Researcher: The target is endoribonuclease YbeY from Chlamydiia bacterium.

Target sequence: MQVIVENDQHDLPIGVGSVEPLVRLVLEMEACRRDEVGIHFVTVEAISALHQEYFDDPTPTDCISFPADSPAPYRPLGDVFVCPQIALDYAREHQTDPYEEVTLYVVHGLLHLLGYGDQTEEEQTVMRQKEAEAMELLKKKKSLLQS

Starting minibinder: QPMHVVLAQLIVKLGRARFEMQIEQAKDDEDAFRRLLALRDRAMEKAEEALQVEGGKVRLDQAAFDEFKAAMDEHRQVFLDHYAEQQRRAREQQ

Backbone model:
């Protein structure tokens, strides 16, 4: 599995070396068999433009996932776009760790790429269960995102 | 309607990273490697044409961007052909 990391923002320092271990643990937990995944950290302006384009909603959002749609033998899983500024805002409001929050956004985006939905109540329950499972594993392995 | 500049910029960035990874994985196949390098160079030239600065703003030339996407598709196909051949050879040796 290849993990591609792009950091296009400076609001929250992201040590790019902390991303790949996190992603590998989550994908291994789900027995992912794809060949590639992209993780992108972007500004509020950029993710709002994507949110407007794909969801007809110009408001900022914490993450957006773009699954791979190519029927290729070398199979990318897709790309996750994450907005760390939203994690900062949330953490300030709730007096929590912004690195834990931005980690949750990456986890949420990966679970979407893996086919977990959140539109129905049943889907939301499963999503929250998988998020909790992943976050517990990452904390145990000291693999949250860091500067 | 033309694509948003920010979205186009992200798509070009994703494509560049994919080109570099695919080229590296094909480096031991001289024919595929040379073709992938040429396709990446052509695609990046079209990306530059698509995202031009005009009066201090980045503007999207949709026609050039569509050519960039076509070059990306060709690059992916060359890589997939190489990948399929590698898998076939591996199975024949077992």
């Amino acid at each position: 599995m290849q993990v591609i990391v792009e950091n296009d923002q400076h609001d929250l320092p992201i040590g790019v070396g902390s991303v790949e271990p996190l992603v590998r643990l989550v994908l291994e937990m789900e027995a992912c068999r794809r060949d590639e995944v992209g993780i992108h950290f972007v500004t509020v302006e950029a993710i709002s433009a994507l949110h407007q384009e794909y969801f007809d909603d110009p408001t900022p959002t914490d993450c957006i996932s773009f699954p791979a749609d190519s029927p290729a033998p070398y199979r990318p899983l897709g790309d996750v776009f994450v907005c760390p500024q939203i994690a900062l805002d949330y953490a300030r409001e709730h007096q929590t760790d912004p690195y834990e929050e931005v980690t949750l956004y990456v986890v949420h985006g990966l679970l979407h790429l893996l086919g977990y939905g959140d539109q129905t109540e049943e889907e939301q329950t499963v999503m929250r269960q998988k998020e909790a499972e992943a976050m517990e594993l990452l904390k145990k392995k000291k693999s949250l995102l860091q500067s | 309607q033309p694509m948003h500049v920010v979205l186009a910029q992200l798509i070009v960035k994703l494509g560049r990273a994919r080109f570099e990874m695919q080229i590296e994985q094909a480096k031991d196949d001289e024919d595929a490697f040379r073709r992938l390098l040429a396709l990446r160079d052509r695609a990046m030239e079209k990306a530059e044409e698509a995202l031009q600065v005009e009066g201090g703003k980045v503007r999207l030339d949709q026609a050039a961007f569509d050519e960039f996407k076509a070059a990306m598709d060709e690059h992916r196909q060359v890589f997939l052909d190489h990948y399929a051949e590698q898998q076939r050879r591996a199975r024949e040796q077992q």

Modeller: All structures, and all verdicts on whether binding rises, falls or holds, are computed rather than measured.

Researcher: What does R76L do? The binder's Arg76, in helix 3, only grazes target Ser70.

Modeller: It is expected to hurt greatly. The mutant cannot be placed reliably on the target, and so slight a contact does not explain why.

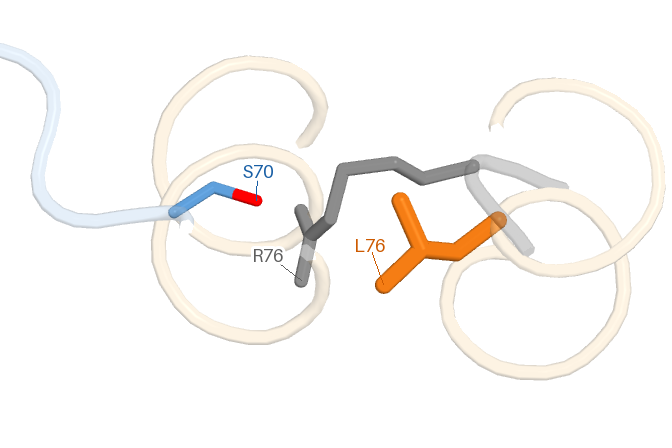
R76L overlaid on the reference pose near target Ser70, with the old side chain gray, the new one orange and target residues blue. Here and below, any dashes link polar atoms that lie close in one sampled model; the discussion ignores those that don't recur across predictions.

Researcher: And L37E? Leu37, in binder helix 2, has no consistent contact with the target.

Modeller: This is a far better predicted binder and becomes the reference. Glu37 makes no stable contact either, but binder helix 1 picks up target Val42, Glu45 and Ala49 while shedding contacts with Glu6, Tyr54 and Asp79. The benefit is presumably indirect.

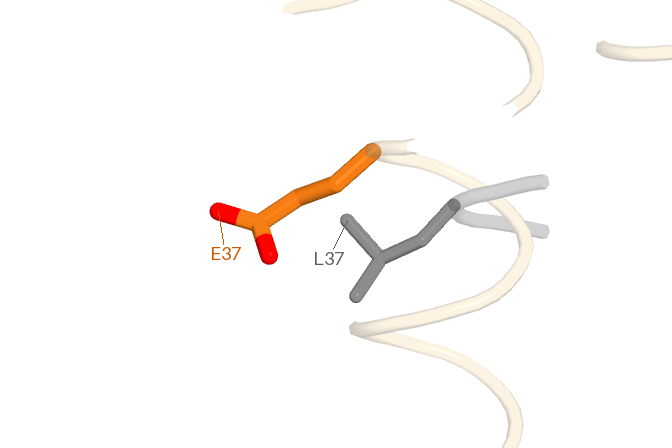
L37E, with no target residue near enough to draw.

Researcher: What about V6I, where the helix 1 valine rests against target Glu45 and Ala46?

Modeller: It is computed to be favorable and is carried forward. Ile6 keeps both partners and adds target Ala49, while binder Met3 settles against Ser48, Ala49 and Gln52. The extra carbon probably fills space along this target helix.

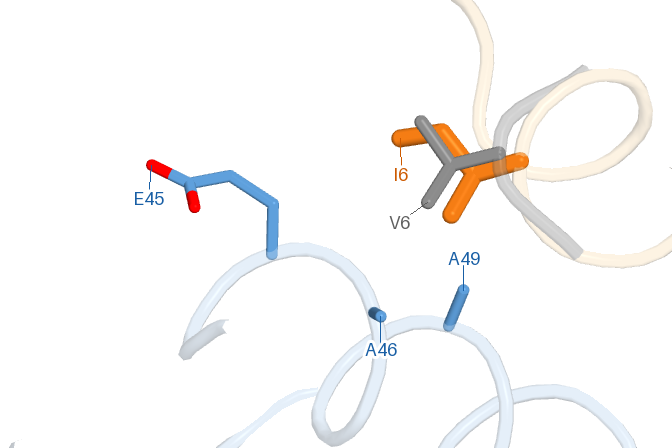
V6I beside target Glu45, Ala46 and Ala49.

Researcher: How do R18F, F79I and A84G fare together? Arg18 touches target Ile4 and forms salt bridges with Glu36 and Asp79; Phe79 and Ala84 meet target Tyr74 and Pro73, respectively.

Modeller: They are computed to be strongly unfavorable. No dependable binding arrangement emerges. Charge pairing and loop packing may both suffer, but no single replacement can be blamed.

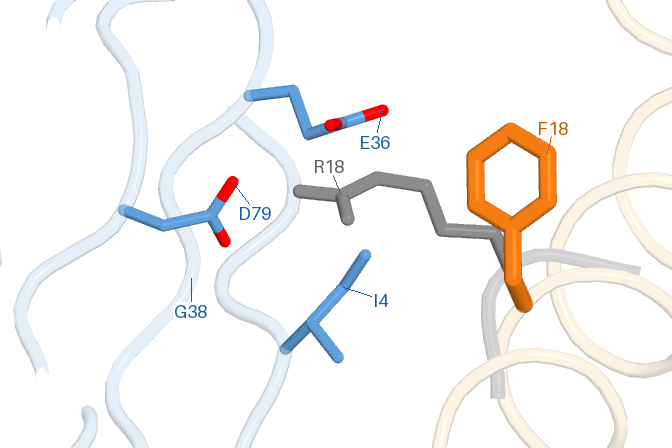
R18F overlaid on the reference pose, with target Ile4, Glu36 and Asp79.

Researcher: And M21H, L80T and Y83V? Met21 contacts target Gln2, Ile4 and Glu36, and Leu80 meets target Tyr74. Tyr83 lies against target Pro73 and Tyr74 and hydrogen-bonds to Asp35.

Modeller: That mutant is a poorer predicted binder. His21 retains only target Ile4, Thr80 just brushes target Pro73, and Val83 keeps only target Tyr74. The new side chains probably cover this surface less fully.

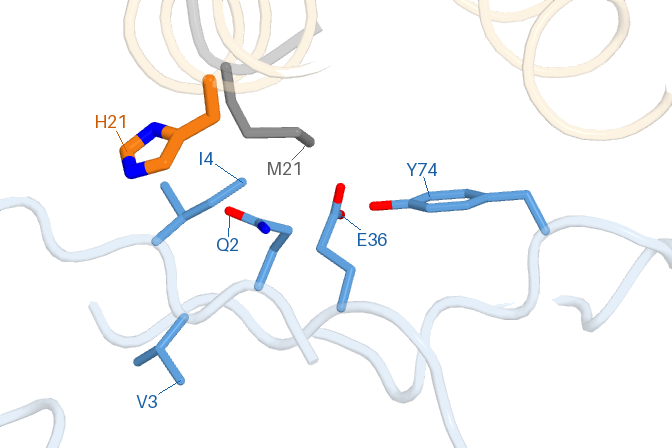
M21H with target Gln2, Ile4, Glu36 and Tyr74.

Researcher: What happens with K13R? Lys13, in helix 1, forms a salt bridge with target Asp8.

Modeller: It is expected to hurt badly. Arg13 only skims target Glu6 and His40, the binder shifts, and its Met3 and Ile6 lose contacts. Keeping the charge apparently does not guarantee keeping the salt bridge.

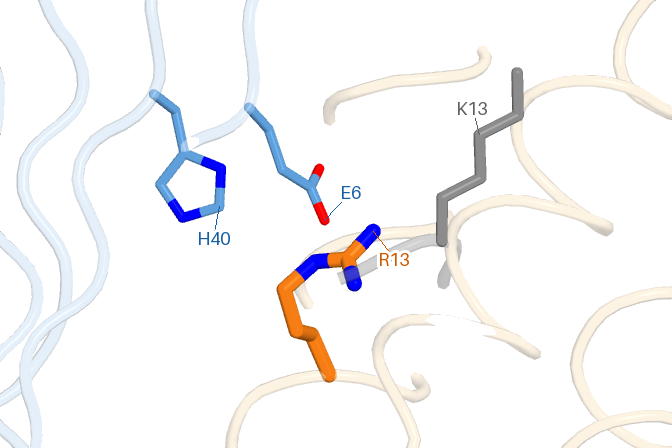
K13R near target Glu6 and His40, with the old binder overlaid on the new pose.

Researcher: And Q22R, at a helix 1 glutamine with no regular target partner?

Modeller: The result is a far poorer predicted binder. Arg22 hardly reaches target Glu36, and the binder moves, losing contacts with target Glu6, Glu45 and Ser48. The added charge seems to gain too little to offset that.

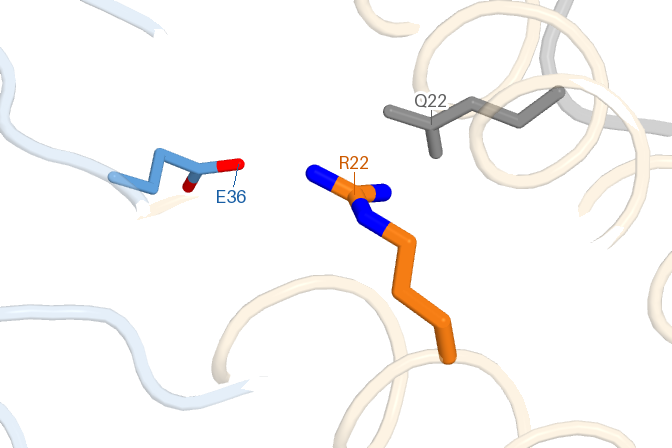
Q22R near target Glu36, with the old binder overlaid on the new pose.

Researcher: What of L80F, where the helix 3 leucine leans on target Tyr74?

Modeller: It is computed to be very unfavorable. Phe80 still meets only that tyrosine, while the binder shifts and its Ile6, Ala17 and Arg18 lose packing. The larger ring may be hard to accommodate in this setting.

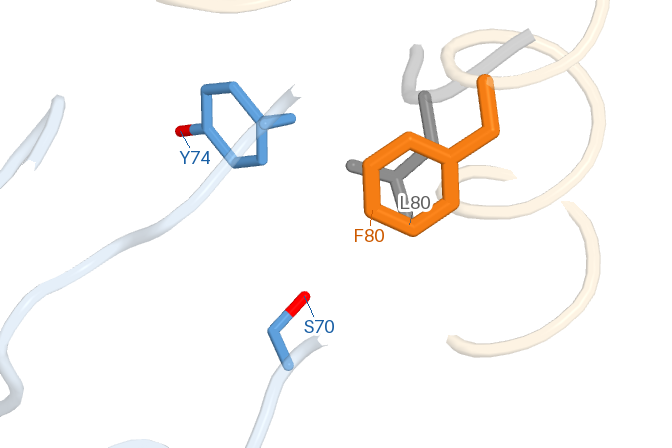
L80F beside target Ser70 and Tyr74.

Researcher: How about L7S? Leu7, in helix 1, sits against target Leu50 and Glu53.

Modeller: This is expected to hurt considerably. Ser7 touches target Ala49 instead, and binder Tyr83 loses its hydrogen bond. Serine is probably too small and polar to stand in for leucine.

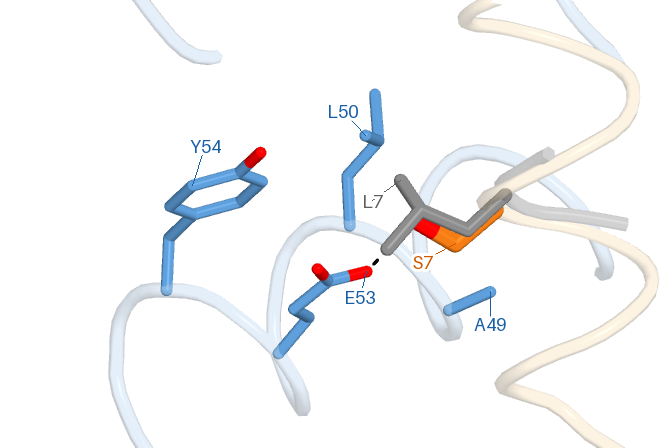
L7S with target Ala49, Leu50, Glu53 and Tyr54.

Researcher: And R18H, at the arginine that touches target Ile4 and pairs with Glu36 and Asp79?

Modeller: It is computed to be roughly neutral, so the reference stays. His18 keeps the Ile4 contact, but the salt bridges disappear, as does binder Tyr83's hydrogen bond. Those bridges may add little overall, since pairing charges costs them favorable interactions with water.

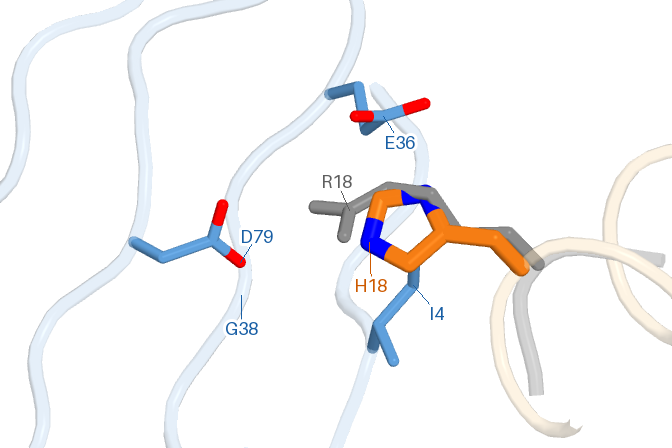
R18H with target Ile4, Glu36 and Asp79.

Researcher: What does L7D do to the leucine lying against target Leu50 and Glu53?

Modeller: It gives a much poorer predicted binder. Asp7 hydrogen-bonds to target Tyr54 but sits near the negative Glu53, and binder Met3 loses its hold on that helix. Charge repulsion likely compounds the loss of hydrophobic packing also seen with serine.

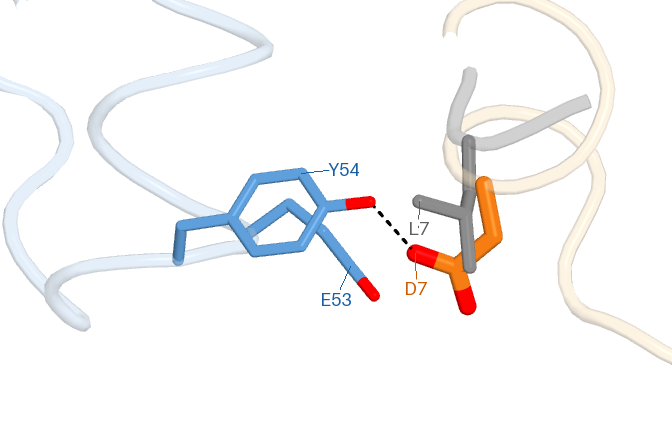
L7D near target Glu53 and Tyr54, with the old binder overlaid on the new pose.

Researcher: And R76M? In the current reference, Arg76 hydrogen-bonds to target Ser70.

Modeller: It is expected to hurt severely. As with leucine, no trustworthy placement results. Both replacements remove the charge and the side-chain hydrogen-bond donors, which suggests that arginine's polar end matters here.

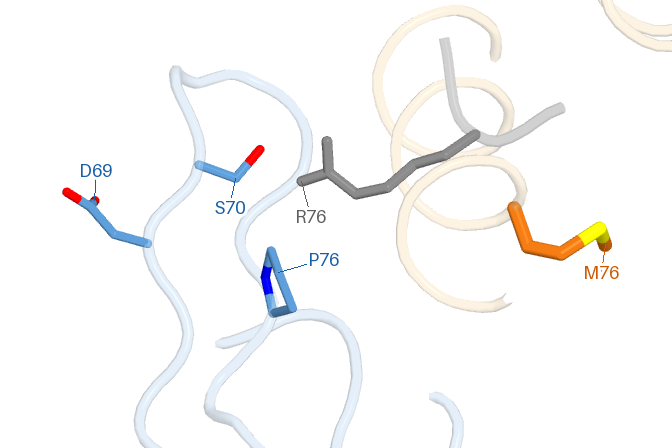
R76M overlaid on the reference pose, with target Asp69, Ser70 and Pro76.

Researcher: What about Q22R, Q25V and L80F together? Gln22 has no lasting target contact, Gln25 touches target Gln2, and Leu80 meets target Tyr74.

Modeller: The combination is expected to help and becomes the reference. Arg22 forms a salt bridge with target Glu36, Val25 keeps target Gln2, and Phe80 spreads across the target loop at Ser70, Ala72, Tyr74 and Pro76. Q22R and L80F were each very unfavorable alone, so the replacements seem to depend on one another. No mutant isolates Q25V's part.

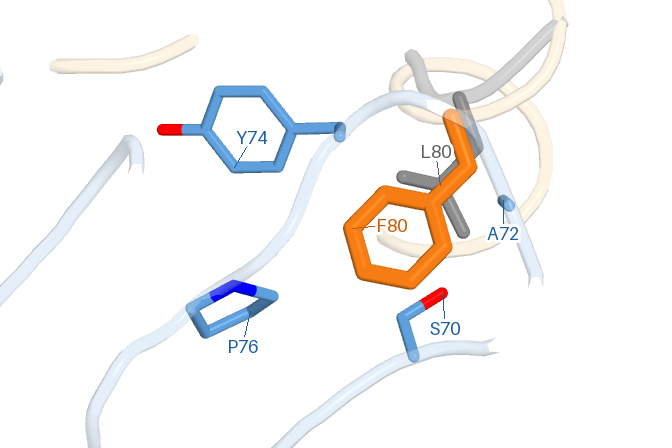
L80F with target Ser70, Ala72, Tyr74 and Pro76.

Researcher: And K13R, L14V and M21N? Lys13 pairs with target Asp8, Leu14 covers target His40 and Phe81, and Met21 spans target Gln2, Ile4 and Glu36.

Modeller: Together they are computed to be highly unfavorable. Arg13 bridges to target Glu6 and Asp8, Val14 adds target Asp79, and Asn21 hydrogen-bonds to target Glu36 and Tyr74. However, binder positions 18 and 21 leave target Ile4, and binder Arg22 loses its salt bridge. The new polar contacts probably cannot repay those losses.

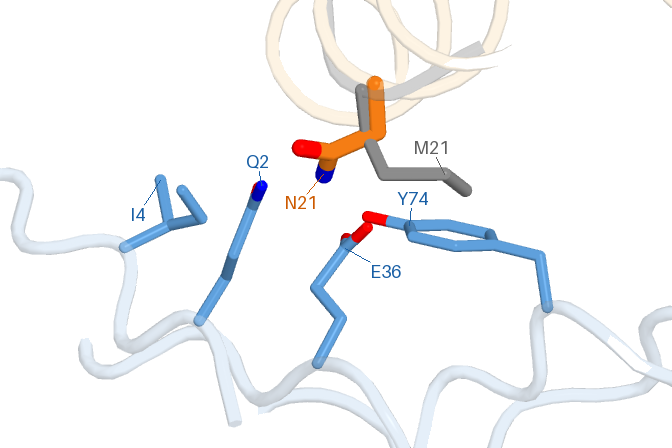
M21N with target Gln2, Ile4, Glu36 and Tyr74, the old binder overlaid on the new pose.

Researcher: How does K13R fare with Q86E and Q87E? Lys13 pairs with target Asp8; in binder helix 3, Gln86 has no stable partner and Gln87 grazes target Pro73.

Modeller: Predicted binding is about unchanged, and the reference stands. Arg13 keeps the salt bridge, and the glutamates gain no contacts. Arginine thus seems tolerable in some backgrounds, though the contacts do not show why.

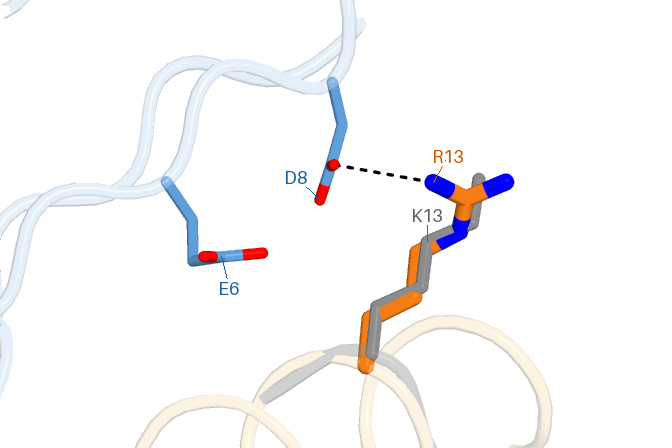
K13R beside target Glu6 and Asp8.

Researcher: And K13R with M21N and K57E? Lys13 again pairs with target Asp8, Met21 touches target Gln2, Ile4 and Glu36, and Lys57, on a binder strand, has no persistent target contact.

Modeller: This mutant is a far poorer predicted binder. Arg13 pairs with target Glu6 and Asp8, Asn21 meets only target Tyr74, and Glu57 finds no partner. The binder shifts, and its Leu14 loses target His40. Every mutant lacking Met21 fares worse, which hints that its packing matters, although it is never replaced alone.

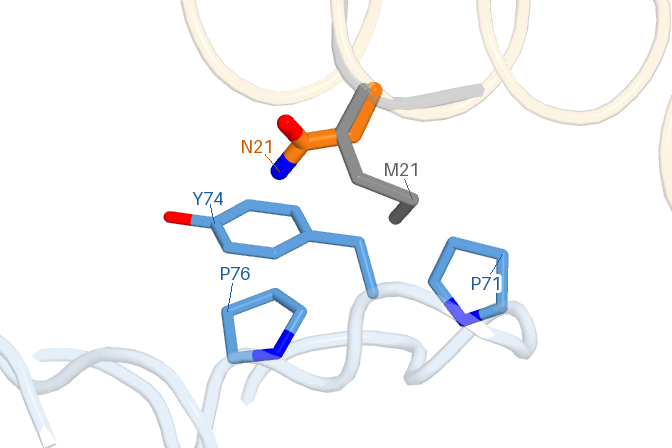
M21N with target Pro71, Tyr74 and Pro76, the old binder overlaid on the new pose.

Researcher: What about L10Y? Leu10, in helix 1, nestles against target Leu50 and Phe81.

Modeller: It is expected to hurt greatly. No convincing complex is predicted, perhaps because tyrosine's ring and hydroxyl do not fit this hydrophobic patch.

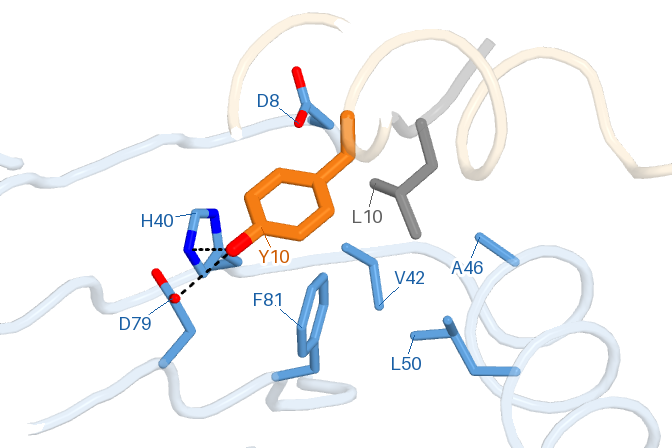
L10Y with target residues including His40, Val42, Leu50 and Phe81.

Researcher: Which design is best overall?

Modeller: The one carrying V6I, Q22R, Q25V, L37E and L80F. It is a far better predicted binder than the start, with a confidently modelled interface.

Final sequence: QPMHVILAQLIVKLGRARFEMRIEVAKDDEDAFRRLEALRDRAMEKAEEALQVEGGKVRLDQAAFDEFKAAMDEHRQVFFDHYAEQQRRAREQQ

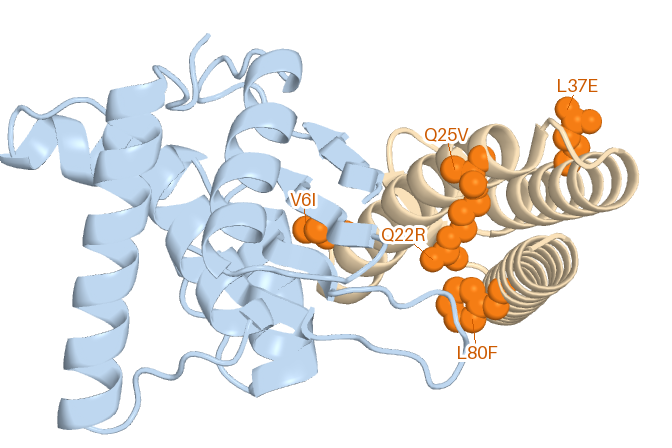
The final complex, with the target pale blue, the binder pale orange and side chains that differ from the start as orange spheres.

Researcher: What does this target want from a binder?

Modeller: The predictions favor a hydrophobic face on binder helix 1. Met3, Ile6 and Leu7 follow the target helix from Glu45 to Glu53, Leu10 and Leu14 meet target Phe81, and Met21 covers target Ile4. Positive binder residues at 13, 18 and 22 pair with target Asp8, Glu36 and Asp79, although the bridges from 18 appear dispensable.

On binder helix 3, they favor arginine at 76 and aromatic rings at 79, 80 and 83 around target Tyr74, with Phe80 helping only alongside Arg22 and Val25. They also favor glutamate at binder position 37, apparently indirectly. They disfavor small polar or acidic residues at 7, tyrosine at 10, nonpolar replacements at 76, K13R alone and, less certainly, polar residues at 21.